Engineer: The target is a GFA family protein from Burkholderiaceae: MDNTVYRGSCLCGGVKLSLAAGPLAVALCHCQHCQKQSGSAFSAAMIVPAAAVEIDGTLSEFIDTSDSGQAVSRRFCGVCGSPVQTASAATDAQGITVIKAGLMDLPSMPAPQMQIYCDRAVSWMPDLPGTARFDRMPPAAESPSKE

The starting binder is a nanobody, numbered sequentially along its chain: QVQLVESGGGLVQAGGSLRLSCAVSGRTSDTSSVGWFRQAPGKEREFVATIFWVLGWALYADSVKGRFTISRDTAKNMVFLQMNSLKIEDTALYYCAVLPLGLGGPYDREDSYDYWGQGTQVTVSS

Here is the predicted structure of the unmutated complex.
């Protein structure tokens, strides 16, 4: 795989972003907080290594409480309203962050592999073949490396 | 450059269990997920399971859900497939494969995966 830099921007261009690596995973999130934040039936989210993300420009912030009860920093362009980034203490601890896929310049818009919080999906949402569906977050299937 | 070596295949009776291992060597920093595919004689290679390397999330084909469990050990660069309640139709050559970082693509299609092992044979007898 190449080391292509992927680029995106908010609607007005005042916030620019660069990814030094492709996303670790791409998900559609159907939770109501994501629906309201995106102004859409779902949010398309890229989960990326935080160290791979550069953001230039000024972000505004709204501190939200997610459906899981976690404090969530929802960052957006204060001029045009474009949602840009979502972060929490949990994502910070994992060294990851969430970037809204709608900011990416074509052809850099990624295809989703999964849909989460599907128990909140609008009833008219068509099936999207090739994605795994979860009512909430996917379960973690880790094998700890310490032994 | 990533190299994959599967092991743990063998002959087992229906209802039994096997554990497959995949040793991943080389540059793993460009890995999105590591998955298992299988190919029975005369059939197309089909998706079994994949695990997102960093996130630890596992995805499964409907035919193996509840019977197979994928896991990984990032310190040892290993991926495992625990196969329980084996059926005769699970008989196949099982391949480990890497889905690279990039702009998506279906996790369950073989053409999304760039690097492949040589496979390990699983034979389930009645």
């Amino acid at each position: 795989m190449d080391n292509t830099v992927y680029r995106g921007s908010c609607l007005c261009g005042g916030v620019k972003l660069s990814l030094a690596a492709g996303p670790l995973a791409v998900a559609l999130c159907h939770c109501q907080h994501c629906q309201k934040q995106s102004g859409s039936a779902f949010s398309a989210a890229m989960i990326v290594p935080a160290a791979a993300v550069e953001i230039d420009g000024t972000l505004s912030e709204f501190i939200d409480t997610s459906d899981s009860g976690q404090a969530v920093s929802r960052r957006f362009c204060g001029v045009c309203g474009s949602p840009v980034q979502t972060a929490s203490a949990a994502t910070d601890a994992q060294g990851i962050t969430v970037i809204k896929a709608g900011l990416m310049d074509l052809p850099s818009m990624p295809a989703p592999q999964m849909q989460i919080y599907c128990d909140r999906a609008v009833s008219w949402m068509p099936d999207l073949p090739g994605t795994a569906r979860f009512d909430r977050m996917p379960p973690a299937a880790e094998s700890p490396s310490k032994e | 450059q990533v190299q994959l070596v599967e092991s743990g295949g063998g002959l087992v009776q229906a209802g039994g269990s096997l554990r497959l291992s995949c040793a991943v060597s080389g540059r793993t920093s460009d890995t999105s997920s590591v998955g298992w595919f299988r190919q029975a004689p005369g059939k197309e290679r089909e998706f079994v399971a994949t695990i997102f390397w960093v996130l630890g999330w596992a995805l499964y084909a409907d035919s193996v859900k509840g019977r197979f469990t994928i896991s990984r050990d990032t310190a040892k660069n290993m991926v495992f497939l625990q196969m329980n309640s084996l059926k005769i139709e699970d008989t196949a050559l099982y391949y480990c494969a890497v889905l690279p970082l990039g702009l998506g693509g279906p996790y369950d299609r073989e053409d999304s995966y760039d690097y492949w092992g040589q496979g390990t044979q699983v034979t389930v007898s009645s």

Analyst: Every structure and binding outcome here is computed, and none is measured.

Engineer: Could I51L with F52Y, in the binder's CDR2, boost affinity?

Analyst: No, they are predicted to reduce it. Leu51 keeps Ile51's contact with target Ala141, but where Phe52 rests on target Ala25, Gln113 and Met114, Tyr52 keeps only Met114. The binder shifts toward target Pro139 and Glu142, losing contacts at Leu24 and Tyr6. Either mutation could be responsible.

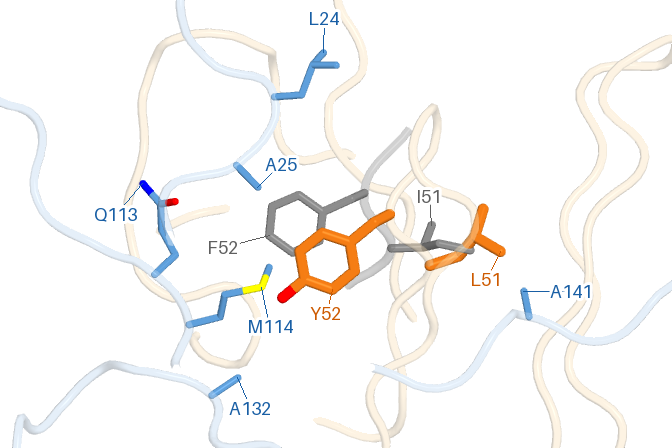
F52Y and I51L near target Ala25, Gln113, Met114 and Ala141, with old side chains gray, new ones orange and target residues blue. Here and below, any dashes link polar atoms that lie close in one sampled model; the text goes by what most predictions agree on, which may be fewer bonds.

Engineer: How does F52V alone fare against the starting design?

Analyst: Worse, in the prediction. Valine only grazes target Leu24 and Met114, and binder Tyr107 moves from target Thr131 and Ala132 to Met114. Valine is probably too short to fill the phenyl ring's space.

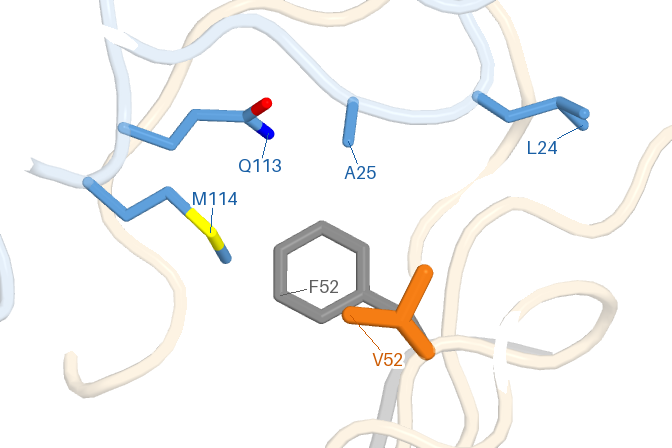
F52V beside target Leu24, Ala25, Gln113 and Met114.

Engineer: Claim: a candidate with L101A and D108N in CDR3 binds about as well as the start. True or false?

Analyst: False; it is predicted to bind better and becomes the best design so far. Leu101 packs against target Leu24, whereas alanine sits lightly there, and binder Gly102 gains a backbone hydrogen bond with target Pro23. The smaller residue may let the loop approach. Asn108 drops a charge and just brushes target Gly130, but the two effects cannot be separated.

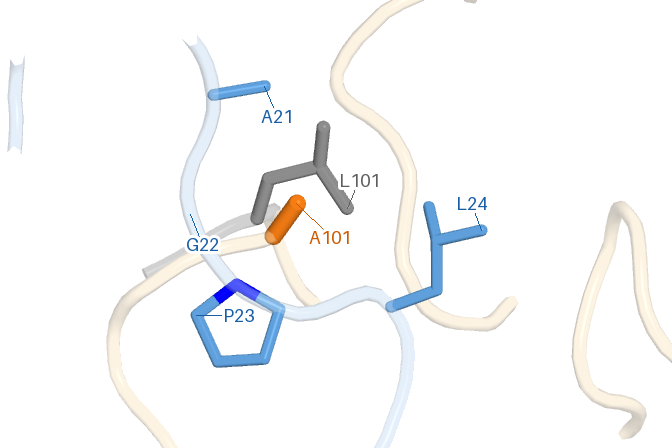
L101A beside target Gly22, Pro23 and Leu24.

Engineer: My colleague thinks adding G105F in CDR3 weakens binding. Is that true?

Analyst: No, modelled binding is stronger, so it carries forward. The backbone hydrogen bond at this position moves from target Ala111 to Gln113, and binder Leu103 gains packing on target Pro23 and Leu106. The ring makes no clear contact itself, so the benefit may come from restraining a flexible loop.

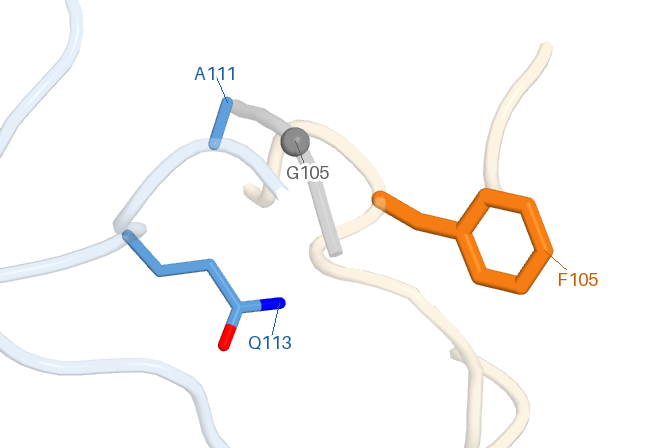
G105F near target Ala111 and Gln113.

Engineer: Does L103Y, in the same loop, leave binding unchanged?

Analyst: Yes, it is predicted to be about level, and Leu103 stays. Leucine touches target Tyr6, Pro23 and Leu106. Tyrosine gives up Leu106, reaches Met46, Pro107, Met109 and Pro110, and hydrogen-bonds to Pro107's backbone. The wider contact brings no evident gain.

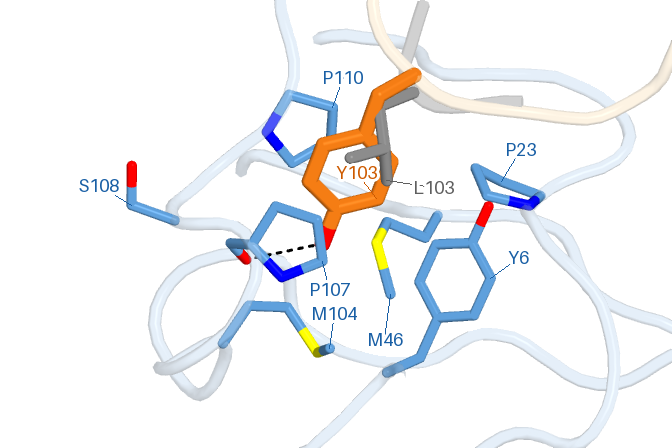
L103Y among target Tyr6, Pro23, Met46, Pro107 and Pro110.

Engineer: Could L55G in CDR2 with Y107Q in CDR3 boost affinity?

Analyst: No, a large drop is predicted. Glycine gives up Leu55's packing on target Ile47, and Gln107 touches target Gln113 instead of Tyr107's partners, Thr131 and Ala132. Binder Leu59 also leaves target Phe134. The lost nonpolar packing probably outweighs new hydrogen bonds to the target's backbone at Pro138 and Ala141.

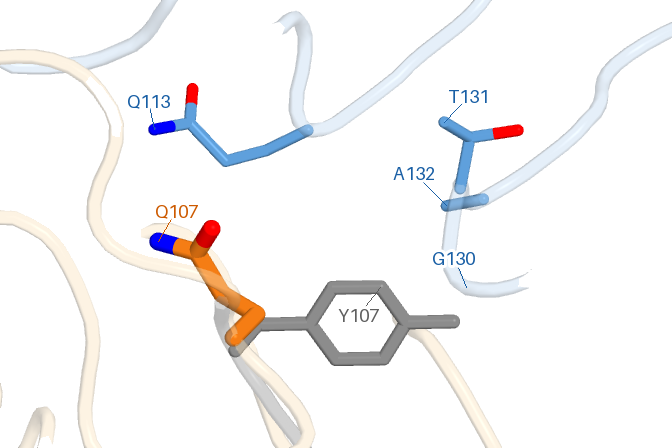
Y107Q near target Gln113, Thr131 and Ala132.

Engineer: How does a candidate with A101T and G104W in CDR3 compare with the best design so far?

Analyst: It fares far worse in the prediction. Threonine loosens Ala101's contact with target Leu24. Gly104 lies lightly against target Val26, Pro110, Ala111 and Gln113, while tryptophan packs on Met109 and Ala111. Its bulk may disturb the loop, though threonine could share the blame.

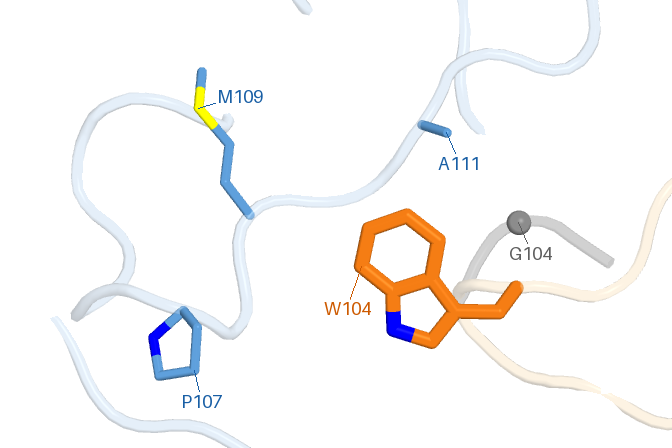
G104W near target Pro107, Met109 and Ala111, with the old binder laid onto the new pose.

Engineer: Claim: S29I in CDR1 with L55R in CDR2 leaves binding about equal. True or false?

Analyst: False; predicted binding is far worse. Beforehand, Ser29 skims target Leu24 and Leu55 rests on target Ile47. Afterward the binder has no reliable placement, so new contacts cannot be read. A charge beside nonpolar Ile47 is a plausible but unproven cause.

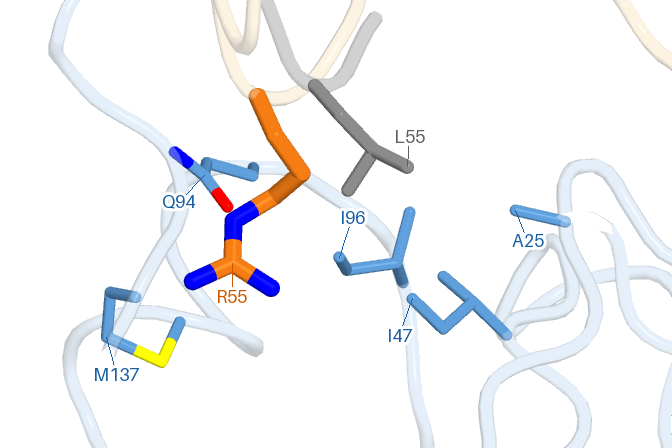
L55R near target Ala25, Ile47, Gln94, Ile96 and Met137.

Engineer: Is my colleague right that G56L in CDR2 binds more poorly?

Analyst: No, it is expected to bind more strongly and becomes the best design so far. Leucine keeps glycine's backbone hydrogen bond with target Ala141 and adds packing on Ala140 and Glu142. In the binder's framework, Arg72 trades its salt bridge with target Glu142 for a backbone bond with Ala141, and Thr74 hydrogen-bonds to Glu142. Binder Trp57 also reaches target Ile116. Leucine seems to help seat the target's C-terminal tail.

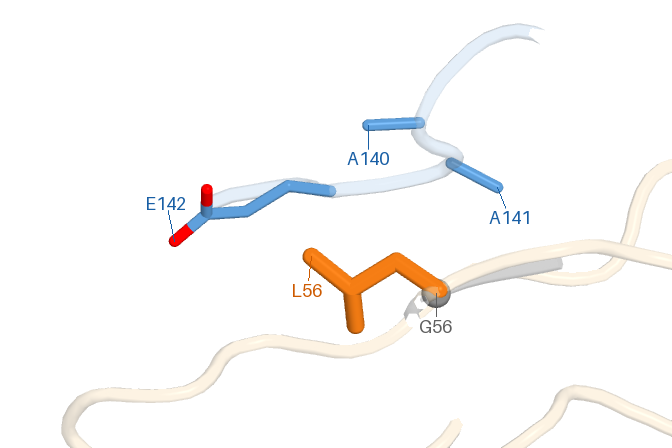
G56L beside target Ala140, Ala141 and Glu142.

Engineer: Do I51L and L56Q together leave binding unchanged?

Analyst: No, predicted binding goes down. Leu51 has less contact with target Ala141 than isoleucine does. Gln56 keeps the backbone bond but loses the packing on target Ala140 and Glu142, and binder Arg72's backbone bonds to the tail disappear. The tail appears less well held, through either mutation or both.

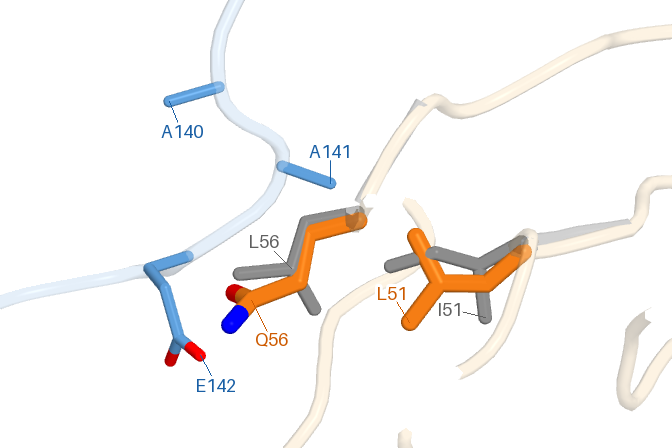
L56Q and I51L beside target Ala140, Ala141 and Glu142.

Engineer: Could A101P in CDR3 boost affinity?

Analyst: No, binding likely stays level in the model, so Ala101 remains. Proline keeps alanine's contact with target Leu24 and adds Gly22, while binder Ser71 hydrogen-bonds to target Ser143. Another compact side chain apparently fits just as well.

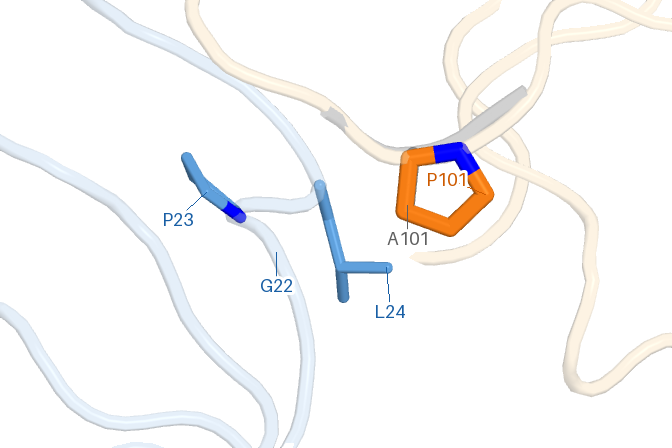
A101P beside target Gly22, Pro23 and Leu24.

Engineer: How does G104S fare against the best design so far?

Analyst: Worse, by prediction. Glycine only grazes target Val26, Ala111 and Gln113. Serine adds a hydrogen bond to Ala111's backbone, yet binder Trp57 loses target Ile116. The contacts explain little; the loop may need glycine's backbone freedom.

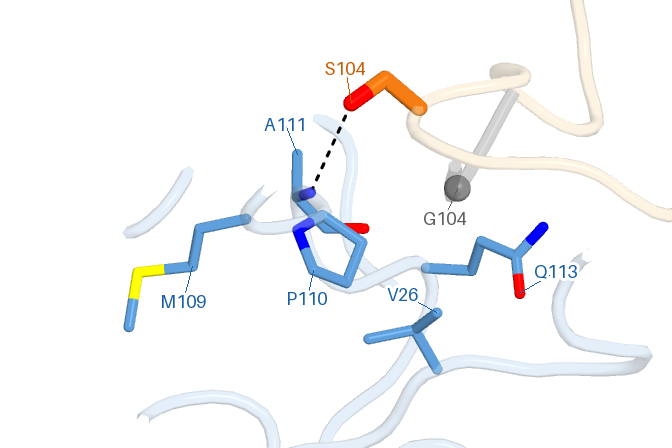
G104S near target Val26, Pro110, Ala111 and Gln113.

Engineer: Claim: G102Y with Y107Q, both in CDR3, binds about as well as the best design so far. True or false?

Analyst: False; it is predicted to be far worse, with no dependable binding arrangement. The mutations replace Gly102, whose backbone bonds to target Pro23, and Tyr107, which covers target Gln113, Thr131 and Ala132. Crowding at the former or lost aromatic packing at the latter could explain it.

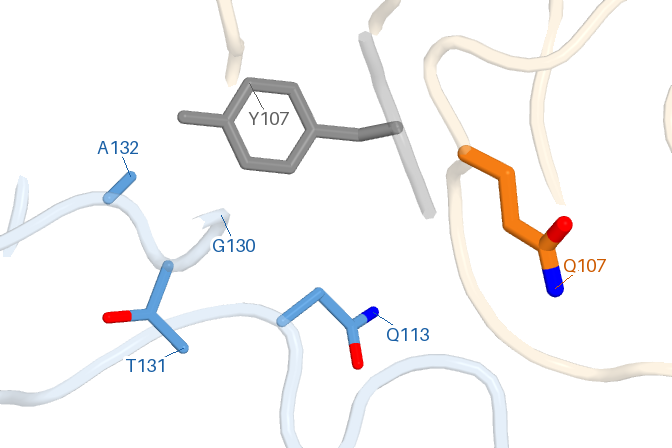
Y107Q near target Gln113, Gly130, Thr131 and Ala132.

Engineer: My colleague expects G104Y alone to bind more poorly. Do you agree?

Analyst: Yes, the predicted loss is large. Tyrosine leaves glycine's spot near target Val26, Ala111 and Gln113 to rest on Leu24, and the binder shifts. Its Ser32 loses target Leu24 and its Phe52 loses target Ala25, despite new contacts at the tail. With the serine and tryptophan candidates, this suggests a poor tolerance for side chains here.

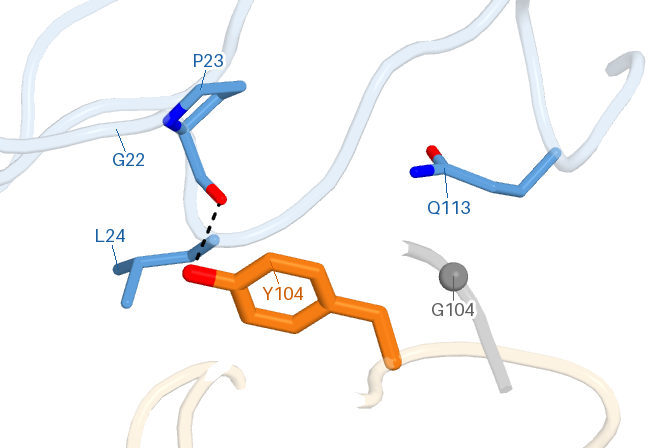
G104Y near target Pro23, Leu24 and Gln113, with the old binder laid onto the new pose.

Engineer: Does S32R in CDR1 leave binding unchanged?

Analyst: No, computed binding falls sharply. Serine packs on target Leu24 and hydrogen-bonds to its backbone. Arginine keeps the packing but bonds to Pro23's backbone instead. Binder Val54, Trp57 and Ala101 lose target Gln94, Ile116 and Leu24, respectively, suggesting that the long, charged side chain unsettles the fit.

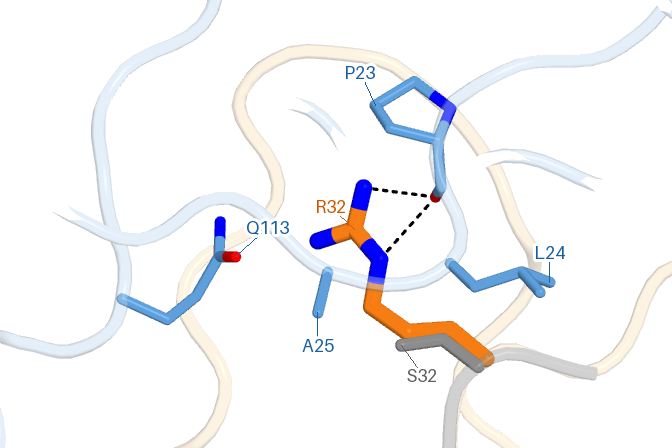
S32R beside target Pro23, Leu24 and Ala25.

Engineer: Could S32A with A101L boost affinity?

Analyst: No, they are predicted to reduce it. Ala32 lacks the hydroxyl and loses the hydrogen bond to target Leu24. Leu101 touches Leu24 as alanine does, but binder Gly102's bond with target Pro23 disappears. That fits a preference for a compact residue at 101, though neither mutation is isolated.

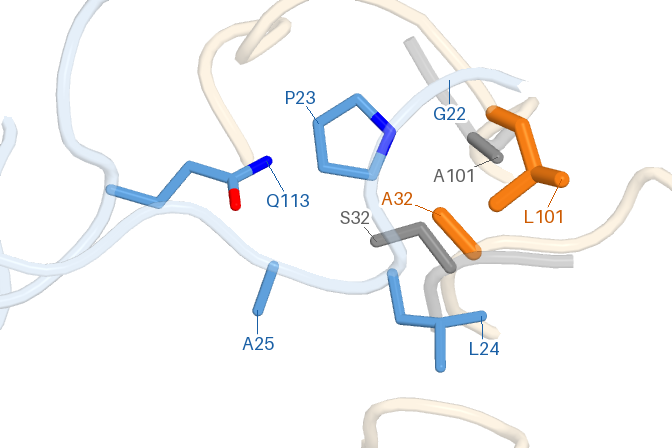
A101L and S32A near target Pro23, Leu24 and Ala25.

Engineer: Which design is best overall?

Analyst: The one carrying G56L, L101A, G105F and D108N. It has a confidently modelled interface and is predicted to bind far better than the start: QVQLVESGGGLVQAGGSLRLSCAVSGRTSDTSSVGWFRQAPGKEREFVATIFWVLLWALYADSVKGRFTISRDTAKNMVFLQMNSLKIEDTALYYCAVLPAGLGFPYNREDSYDYWGQGTQVTVSS

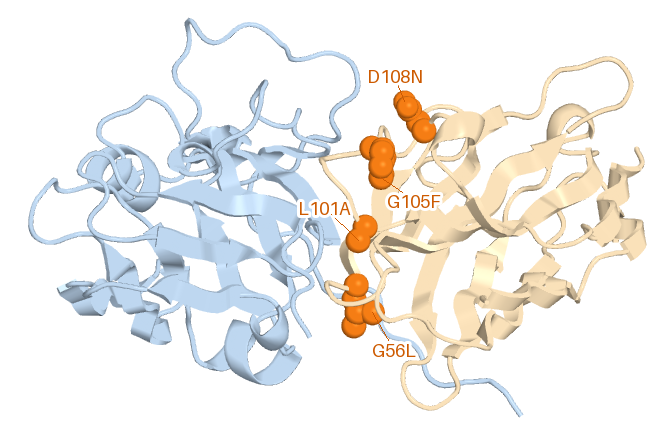
The final complex, with the target pale blue, the binder pale orange and side chains that differ from the start as orange spheres.

Engineer: What does this target want from a binder?

Analyst: The predictions favor a nonpolar CDR2: Phe52 against target Ala25, Gln113 and Met114, Leu55 against Ile47, Trp57 against Met114, Ile116, Met137 and Pro138, and Ile51 and Leu56 along the tail around Ala141. Framework Arg72 and Thr74 add hydrogen bonds to that tail.

Around target Pro23 and Leu24, they favor small binder residues: Ser32 with its hydroxyl, alanine or proline at 101, and Gly102. CDR3 also does well with leucine or tyrosine at 103, Gly104, Phe105, and Tyr107 against target Thr131 and Ala132.

They disfavor shrinking Phe52, replacing Gly104 and putting arginine at 32. Losing Leu55 or Tyr107 also looks costly, though that evidence comes only from paired mutations.